# Varying an antibody against a helical patch of virB7

The surface this antibody covers on its target, the putative type IV secretion lipoprotein virB7 from Desulfovibrionaceae, is almost entirely helical. Methionine, alanine, leucine and phenylalanine side chains form a nonpolar area, with charged and polar residues alongside.

Target sequence: MNRTILIIGILTLLSGCSAHAPTMQEVKSYCRSFSTESSCDMQGNLCEQYSEVLLKPYSSAAECRKGCESVQMQSASQMGLQNCLPIFDAVGGKCNEYCNGNYE

Starting antibody Fv: VH: QVQLVQSGAEVKKPGASVKVSCKASGYTFTDYIIHWVRQAPGQGLEWMGYIFPKNGLTKYNEKFRGKATMTSDTSASTAYMELSSLRSDDTAVYYCARAGGFYSPLDYWGQGTTVTVSS VL: DIVMTQSPSTLSASVGDRVTITCKASQDINELLAWYQQKPGKAPKLLISDASSLESGVPSRFSGSGSGTEFTLTISSLQPDDFATYFCQQYQQYPRTFGQGTKLEIK

Folding the sequences together gives this model.
Amino acid sequence: MNRTILIIGILTLLSGCSAHAPTMQEVKSYCRSFSTESSCDMQGNLCEQYSEVLLKPYSSAAECRKGCESVQMQSASQMGLQNCLPIFDAVGGKCNEYCNGNYE
Amino acid sequence: QVQLVQSGAEVKKPGASVKVSCKASGYTFTDYIIHWVRQAPGQGLEWMGYIFPKNGLTKYNEKFRGKATMTSDTSASTAYMELSSLRSDDTAVYYCARAGGFYSPLDYWGQGTTVTVSS
Amino acid sequence: DIVMTQSPSTLSASVGDRVTITCKASQDINELLAWYQQKPGKAPKLLISDASSLESGVPSRFSGSGSGTEFTLTISSLQPDDFATYFCQQYQQYPRTFGQGTKLEIK
């Protein structure tokens, strides 16, 4: 098995091991490469919002999750999100994993 | 004080419809997600779906797609759930509950609405 | 769907006992688990959020722990008011799912 960022990210996802929590770049890549089966005009904007929130420092896992929540609540307010529910759900979960694995 | 007050008990015949209301007070209705949860007699809790009142975004448990329809009226701070084509196994208590985020717990619950479907 | 399995299904205990209820998830749910208390004829009440965070107004004899797939709710000294049914719920992934419940009965 090659030691790449993707392999580390994959092992974290597959094993659920907190020692291999996703990195900021893995969350960004996961979002931007997410394949949707329906037209989703908001993928770029959604992923940009997560990128901005993940650049901020947080004092705890709970505060980091509040950052994820703000993106989720803001993006859920936008027209057309109904077509983007698969990526909305998947990246929301990934953001929480980032917070739980990279903060106390 | 946060409150969710639901409409009263309903007795319906098979094939009918029922619309349960959930009136919110004590907070900004459009800032929170409203979930619906059912509990059949003597049984556990089952998540049915949610609505985000700010724009009407919904997500349904696939088990209840086509059975349940969730709507809201932001001017009345009220969420609704309509159950169609009622059957006897739709007999349950139906709860509304709110969450502060899509991955947040259900912090306040309505008192429940008993729907009884019998011939 | 993530299956939540509680054990035991029924627990008989006496006032003053220490009791532990377990909730197991079929997949990793991180810390995104809540515990609810439900008394007969009443709506559930949130006790614990994010596996271990005690909700405001909940007595300190309640505590939660765990992460990943295994979680516990502990009542350190059982009081008469604590006889109820307890449910866990995961909110890591939709659809949200509940455990089947643990009925805590007076012995």

Residues are numbered sequentially along each chain, and the antibody's are labelled VH or VL. Every structure and binding outcome here is a computer prediction, with nothing measured in the lab. Each mutant is made from and compared with the template, the best design so far.

## VL L32M

Predicted affinity improves with VL L32M, and this mutant becomes the template. The CDR-L1 leucine rests against target R65 and N96, while methionine keeps steady contact only with R65. Elsewhere, the VH T58 backbone hydrogen bond to target Q82 and the VL E31 salt bridge to target R65 drop out, so the contacts do not explain the gain.

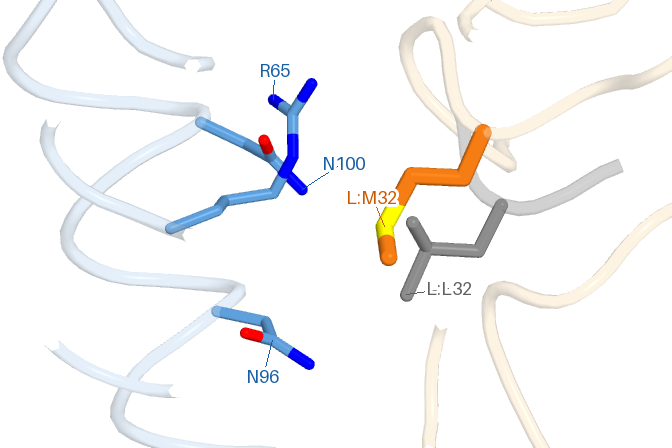
VL L32M, with the old side chain in gray, the new one in orange and target R65, N96 and N100 in blue. Each close-up shows one of several predicted models, with close polar atoms joined by dashes; only those that persist from model to model count as bonds in the text.

## VL D50N

Introducing VL D50N lowers the predicted affinity. The CDR-L2 aspartate forms a salt bridge with target R65, which the neutral asparagine only brushes. VL E31 regains its own bridge to that arginine, but apparently cannot make up for the missing charge.

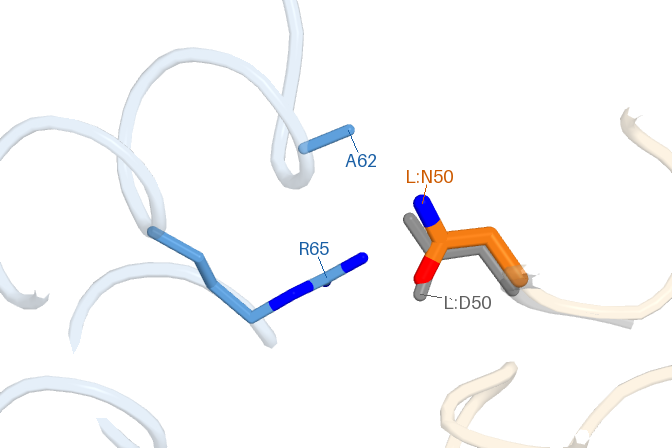
VL D50N beside target A62 and R65.

## VH F102H

The computed result for VH F102H is a large loss of binding. In the template, this CDR-H3 phenylalanine nestles among target Q72, M73, A76 and F88. The mutant cannot be placed reliably on the target, so its contacts are unknown, but a smaller, polar ring probably suits this mostly greasy spot poorly.

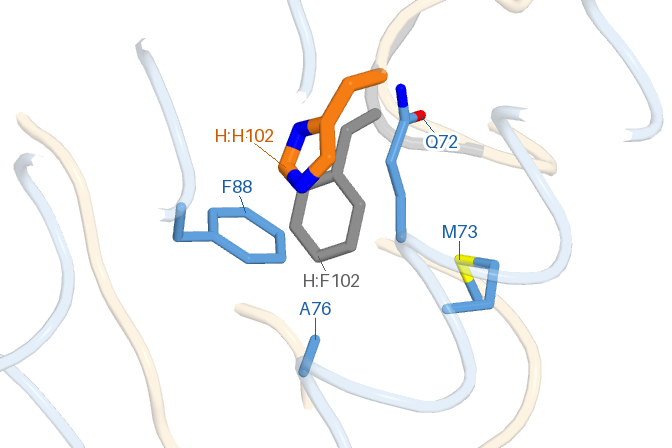
VH F102H laid onto the template's pose, with target Q72, M73, A76 and F88.

## VH K54T

Applied to the template, VH K54T is predicted to be roughly neutral, and it is not kept. Lysine and threonine both lean on target S77 from CDR-H2, suggesting that neither length nor charge matters much here. The VH T58 backbone bond to target Q82 returns and VH Y103 meets target G92, while VH L57 leaves target L81.

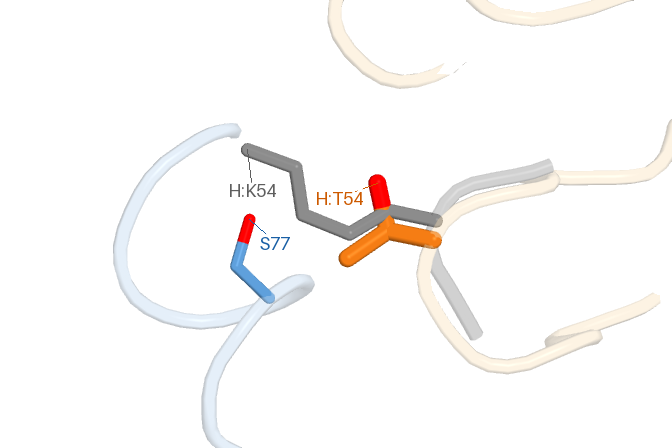
VH K54T next to target S77.

## VH N55Y

Versus the template, VH N55Y is predicted to bind far worse. The CDR-H2 asparagine hydrogen-bonds to the backbone of target A76 and touches target L81. No dependable structure emerges for the mutant, but a bulky ring may simply not fit so close to the target's main chain.

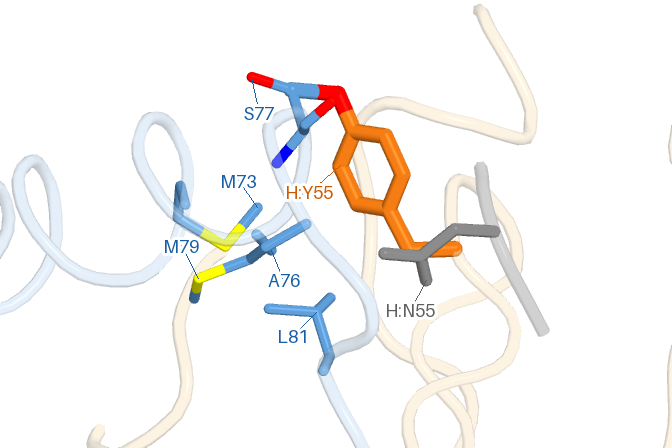
VH N55Y with target M73, A76, S77, M79 and L81.

## VH Y103S

Should VH Y103S be adopted, the target is expected to be held far more weakly. In this template the CDR-H3 tyrosine lies against target Q72. The mutant's binding geometry is uncertain, though losing the ring's broad packing surface is a plausible cause.

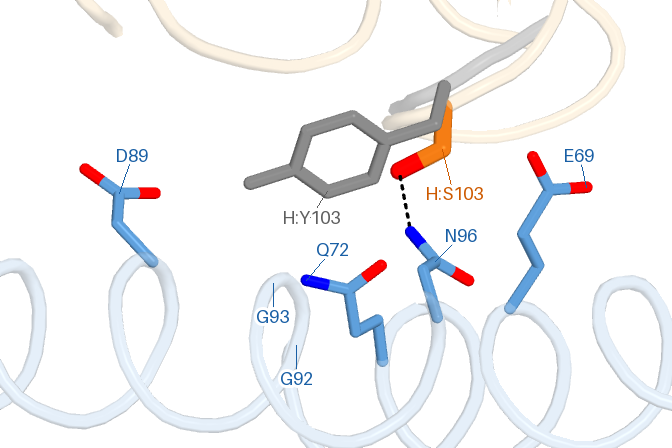
VH Y103S among target E69, Q72, D89, G92 and N96.

## VH Y103H

Predicted affinity falls sharply with VH Y103H. Histidine offers a ring in place of the tyrosine that meets target Q72, yet gives no trustworthy model of the complex. Aromatic character alone seems insufficient, and tyrosine's size or hydroxyl may matter.

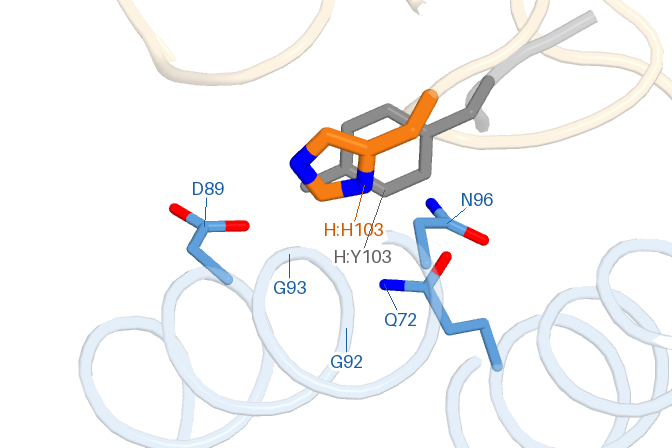
VH Y103H near target Q72, D89, G92, G93 and N96.

## VL Q93Y

Introducing VL Q93Y raises the predicted affinity, and it joins VL L32M in the template. The CDR-L3 glutamine has no lasting contact with the target, whereas tyrosine hydrogen-bonds to target E97. Its longer, stiffer side chain probably spans a gap that glutamine cannot. VH K59 also settles against target D89, and VH Y103 against target G92.

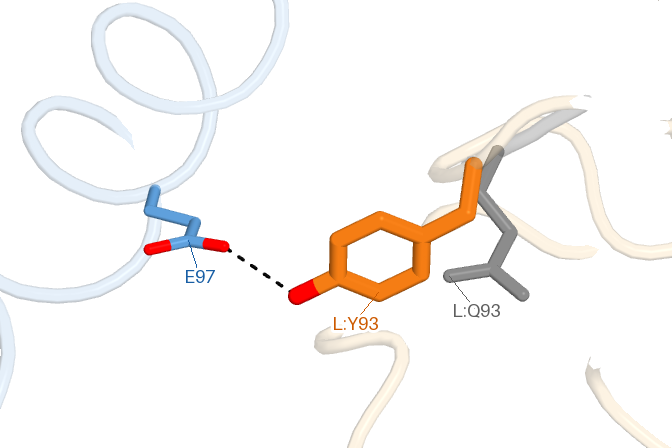
VL Q93Y and target E97.

## VH Y103M

The binding prediction for VH Y103M is a large loss. The tyrosine now covers target Q72, G92, G93 and N96 and hydrogen-bonds to the backbone of target D89. Glycines leave a helix surface open to a flat ring, and flexible methionine offers neither that shape nor the hydroxyl. This remains an inference, since the mutant's placement is unresolved.

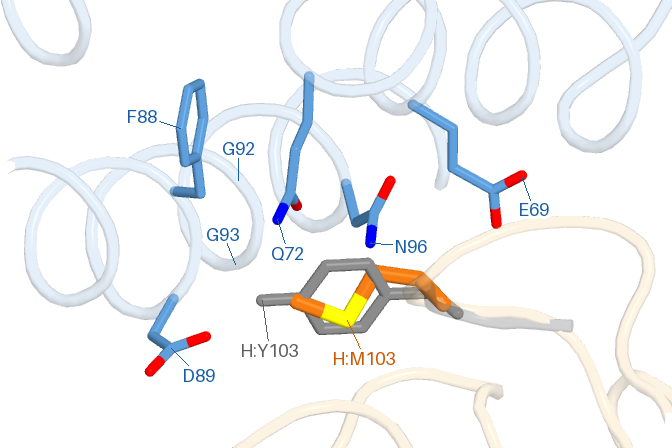
VH Y103M with target Q72, F88, D89, G92, G93 and N96.

## VH G100E

Applied to the template, VH G100E makes little difference to modelled binding and is not carried forward. Glycine and glutamate alike only graze target E69 and M73 from CDR-H3, which may be why the added charge is tolerated. VL E31 recovers its salt bridge to target R65, while VH K59 loses its packing against target D89.

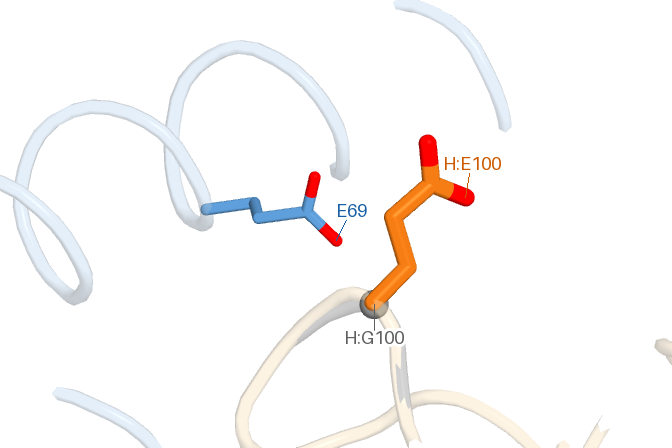
VH G100E near target E69.

## VH N55G

Versus the template, VH N55G is predicted to bind far better, and it is kept. Here the asparagine hydrogen-bonds to the backbone of target A76 and Q78 and rests on S77. Glycine gives up those bonds and merely skims target A76, S77 and M79. Meanwhile VH L57 reaches target F88, and VL M32 loses a contact it has in this template with target N96.

Removing the side chain may let CDR-H2 bend or seat more comfortably on the nonpolar patch. A shortage of room would also fit the result for tyrosine at this position.

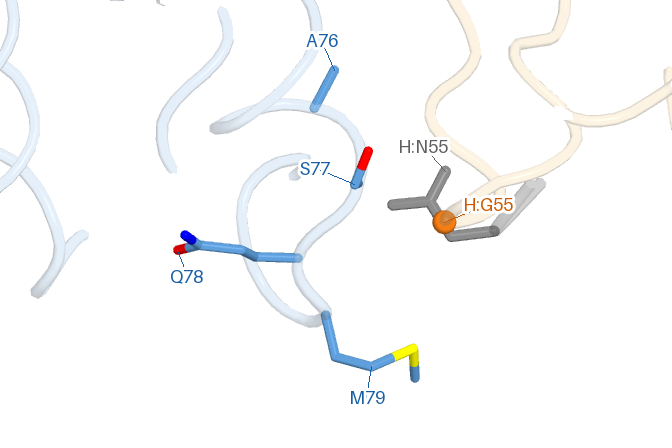
VH N55G beside target A76, S77, Q78 and M79.

## VH Y103S on the updated template

Should VH Y103S be adopted now, the predicted hold on the target weakens. Tyrosine's packing against target Q72, G92 and N96 goes, as does its bond to the D89 backbone. Serine instead hydrogen-bonds to target N96 and touches target E69, bonding to it through the antibody backbone.

VH S104 adds a backbone bond to target E69, and VL E31 bridges to target R65. The penalty is milder than on the earlier template, but these polar contacts apparently cannot replace the ring.

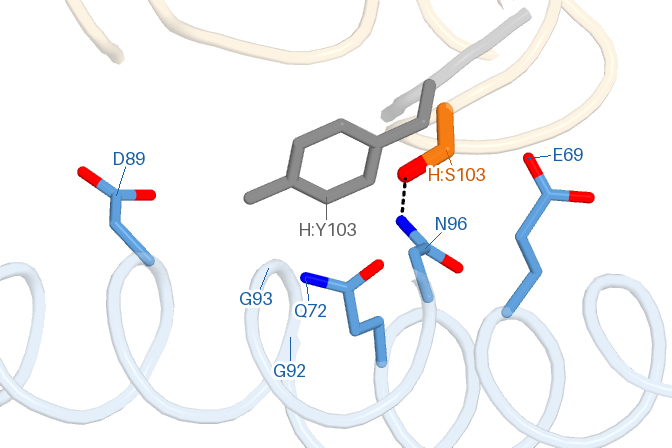
VH Y103S with target E69, Q72, D89, G92, G93 and N96.

## VH L57Q

Predicted affinity is badly compromised by VH L57Q. The CDR-H2 leucine sits among target L81, Q82, L85 and F88, of which glutamine keeps only L85 while hydrogen-bonding to target Q72.

The change spreads. VH F102 loses target A76 and F88, VH Y103 shifts from target Q72 to E69, and VH K54 picks up target A76. A polar amide seems to unsettle the hydrophobic cluster that CDR-H2 and CDR-H3 share.

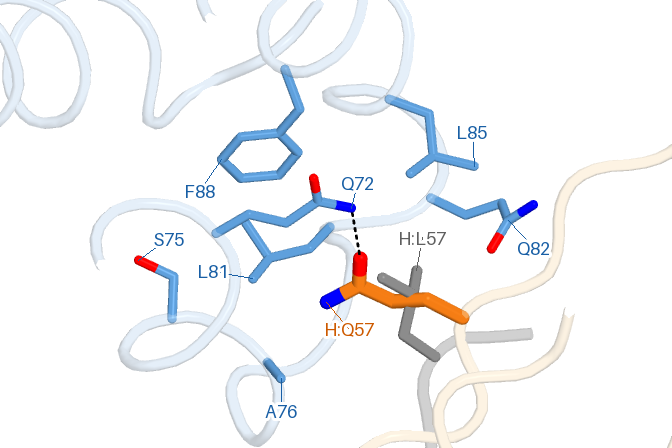
VH L57Q among target Q72, L81, Q82, L85 and F88.

## VH Y50A

Introducing VH Y50A decreases the computed affinity. This CDR-H2 tyrosine makes only glancing contact with target L85, F88 and D89, and alanine makes none that persists. VH K59 stops packing against target D89, although VH L57 gains target A76 and VL E31 bridges to target R65. The ring may serve mainly to brace its neighbours.

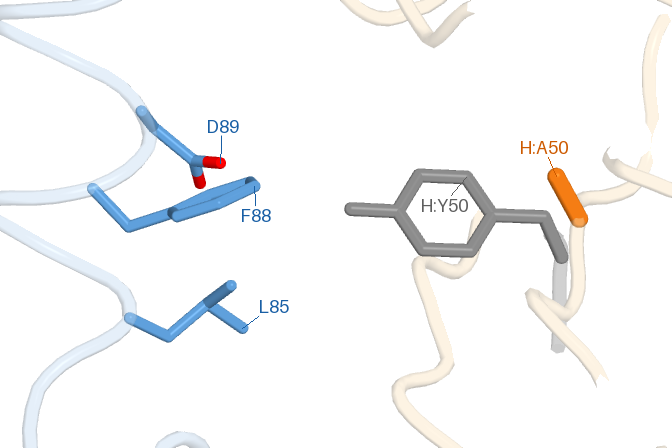
VH Y50A near target L85, F88 and D89.

## VH F52Y

The prediction for VH F52Y is essentially no change in binding, so phenylalanine stays. Either ring lies against target M73 and A76 from CDR-H2, and tyrosine also reaches target S77. The shared ring probably does the useful work.

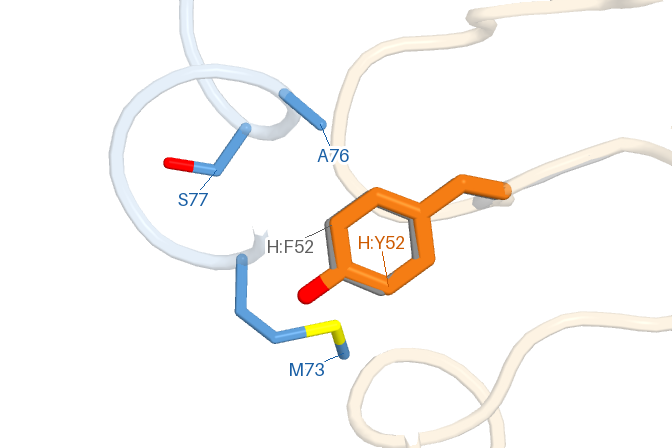
VH F52Y with target M73, A76 and S77.

## VH G101K

Applied to the template, VH G101K strongly disfavors predicted binding. Both residues make only faint contact with target E69 and M73 from CDR-H3, but the surroundings rearrange. VH L57 and VH F102 lose target F88, and VH K59 no longer packs against target D89.

New contacts from VH Y50 to target Q72, VH Y103 to target E69 and VL N30 to target R65 do not compensate. Glycine may permit a loop shape that lysine disturbs.

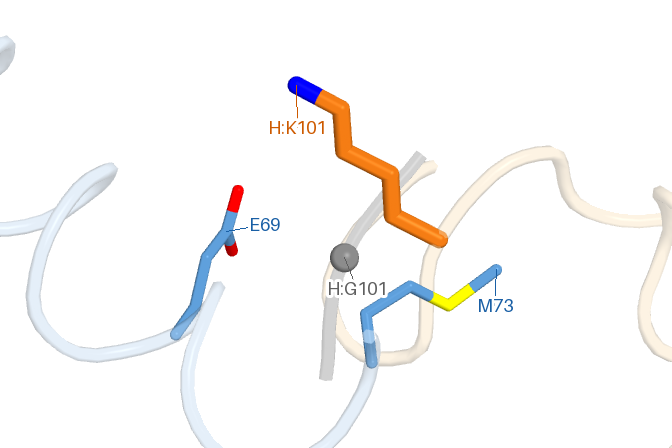
VH G101K beside target E69 and M73.

## VH N55G, VL L32M and VL Q93Y together

The best design of the series carries these three mutations and is predicted to bind far better than the starting antibody, with a confidently modelled interface.

Final sequence: VH: QVQLVQSGAEVKKPGASVKVSCKASGYTFTDYIIHWVRQAPGQGLEWMGYIFPKGGLTKYNEKFRGKATMTSDTSASTAYMELSSLRSDDTAVYYCARAGGFYSPLDYWGQGTTVTVSS VL: DIVMTQSPSTLSASVGDRVTITCKASQDINEMLAWYQQKPGKAPKLLISDASSLESGVPSRFSGSGSGTEFTLTISSLQPDDFATYFCQQYQYYPRTFGQGTKLEIK

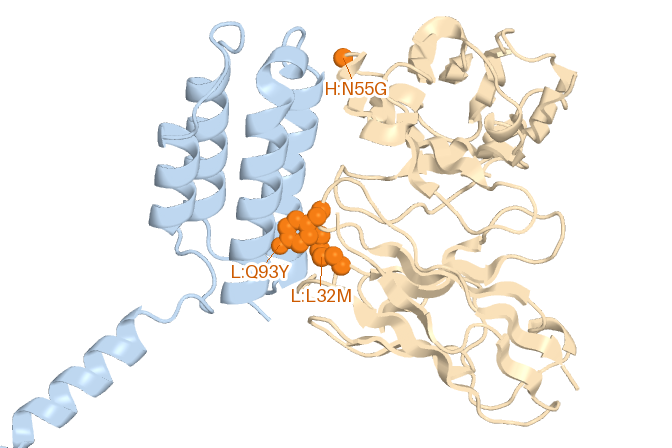
The whole final complex, with the target in pale blue, the antibody in pale orange and the side chains that differ from the start as orange spheres.

The predictions favor a hydrophobic, aromatic core. VH F102 and VH L57 share target F88, VH F102 and VH F52 cover target M73 and A76, and VH Y103 lies over target G92 while bonding to the D89 backbone. Tyrosine serves about as well as phenylalanine at VH 52, and is preferred to alanine at VH 50. Glycine is the favored residue among those tried at VH 55 and VH 101.

Around that core, the models prefer a negative charge at VL 50 and methionine at VL 32 for target R65, and tyrosine at VL 93 to reach target E97. VH 54 and VH 100 tolerate the substitutions tried. The predictions argue against bulk at VH 55 or VH 101, polar replacements at VH 57 or VH 102, and giving up the tyrosine at VH 103, even in exchange for new hydrogen bonds.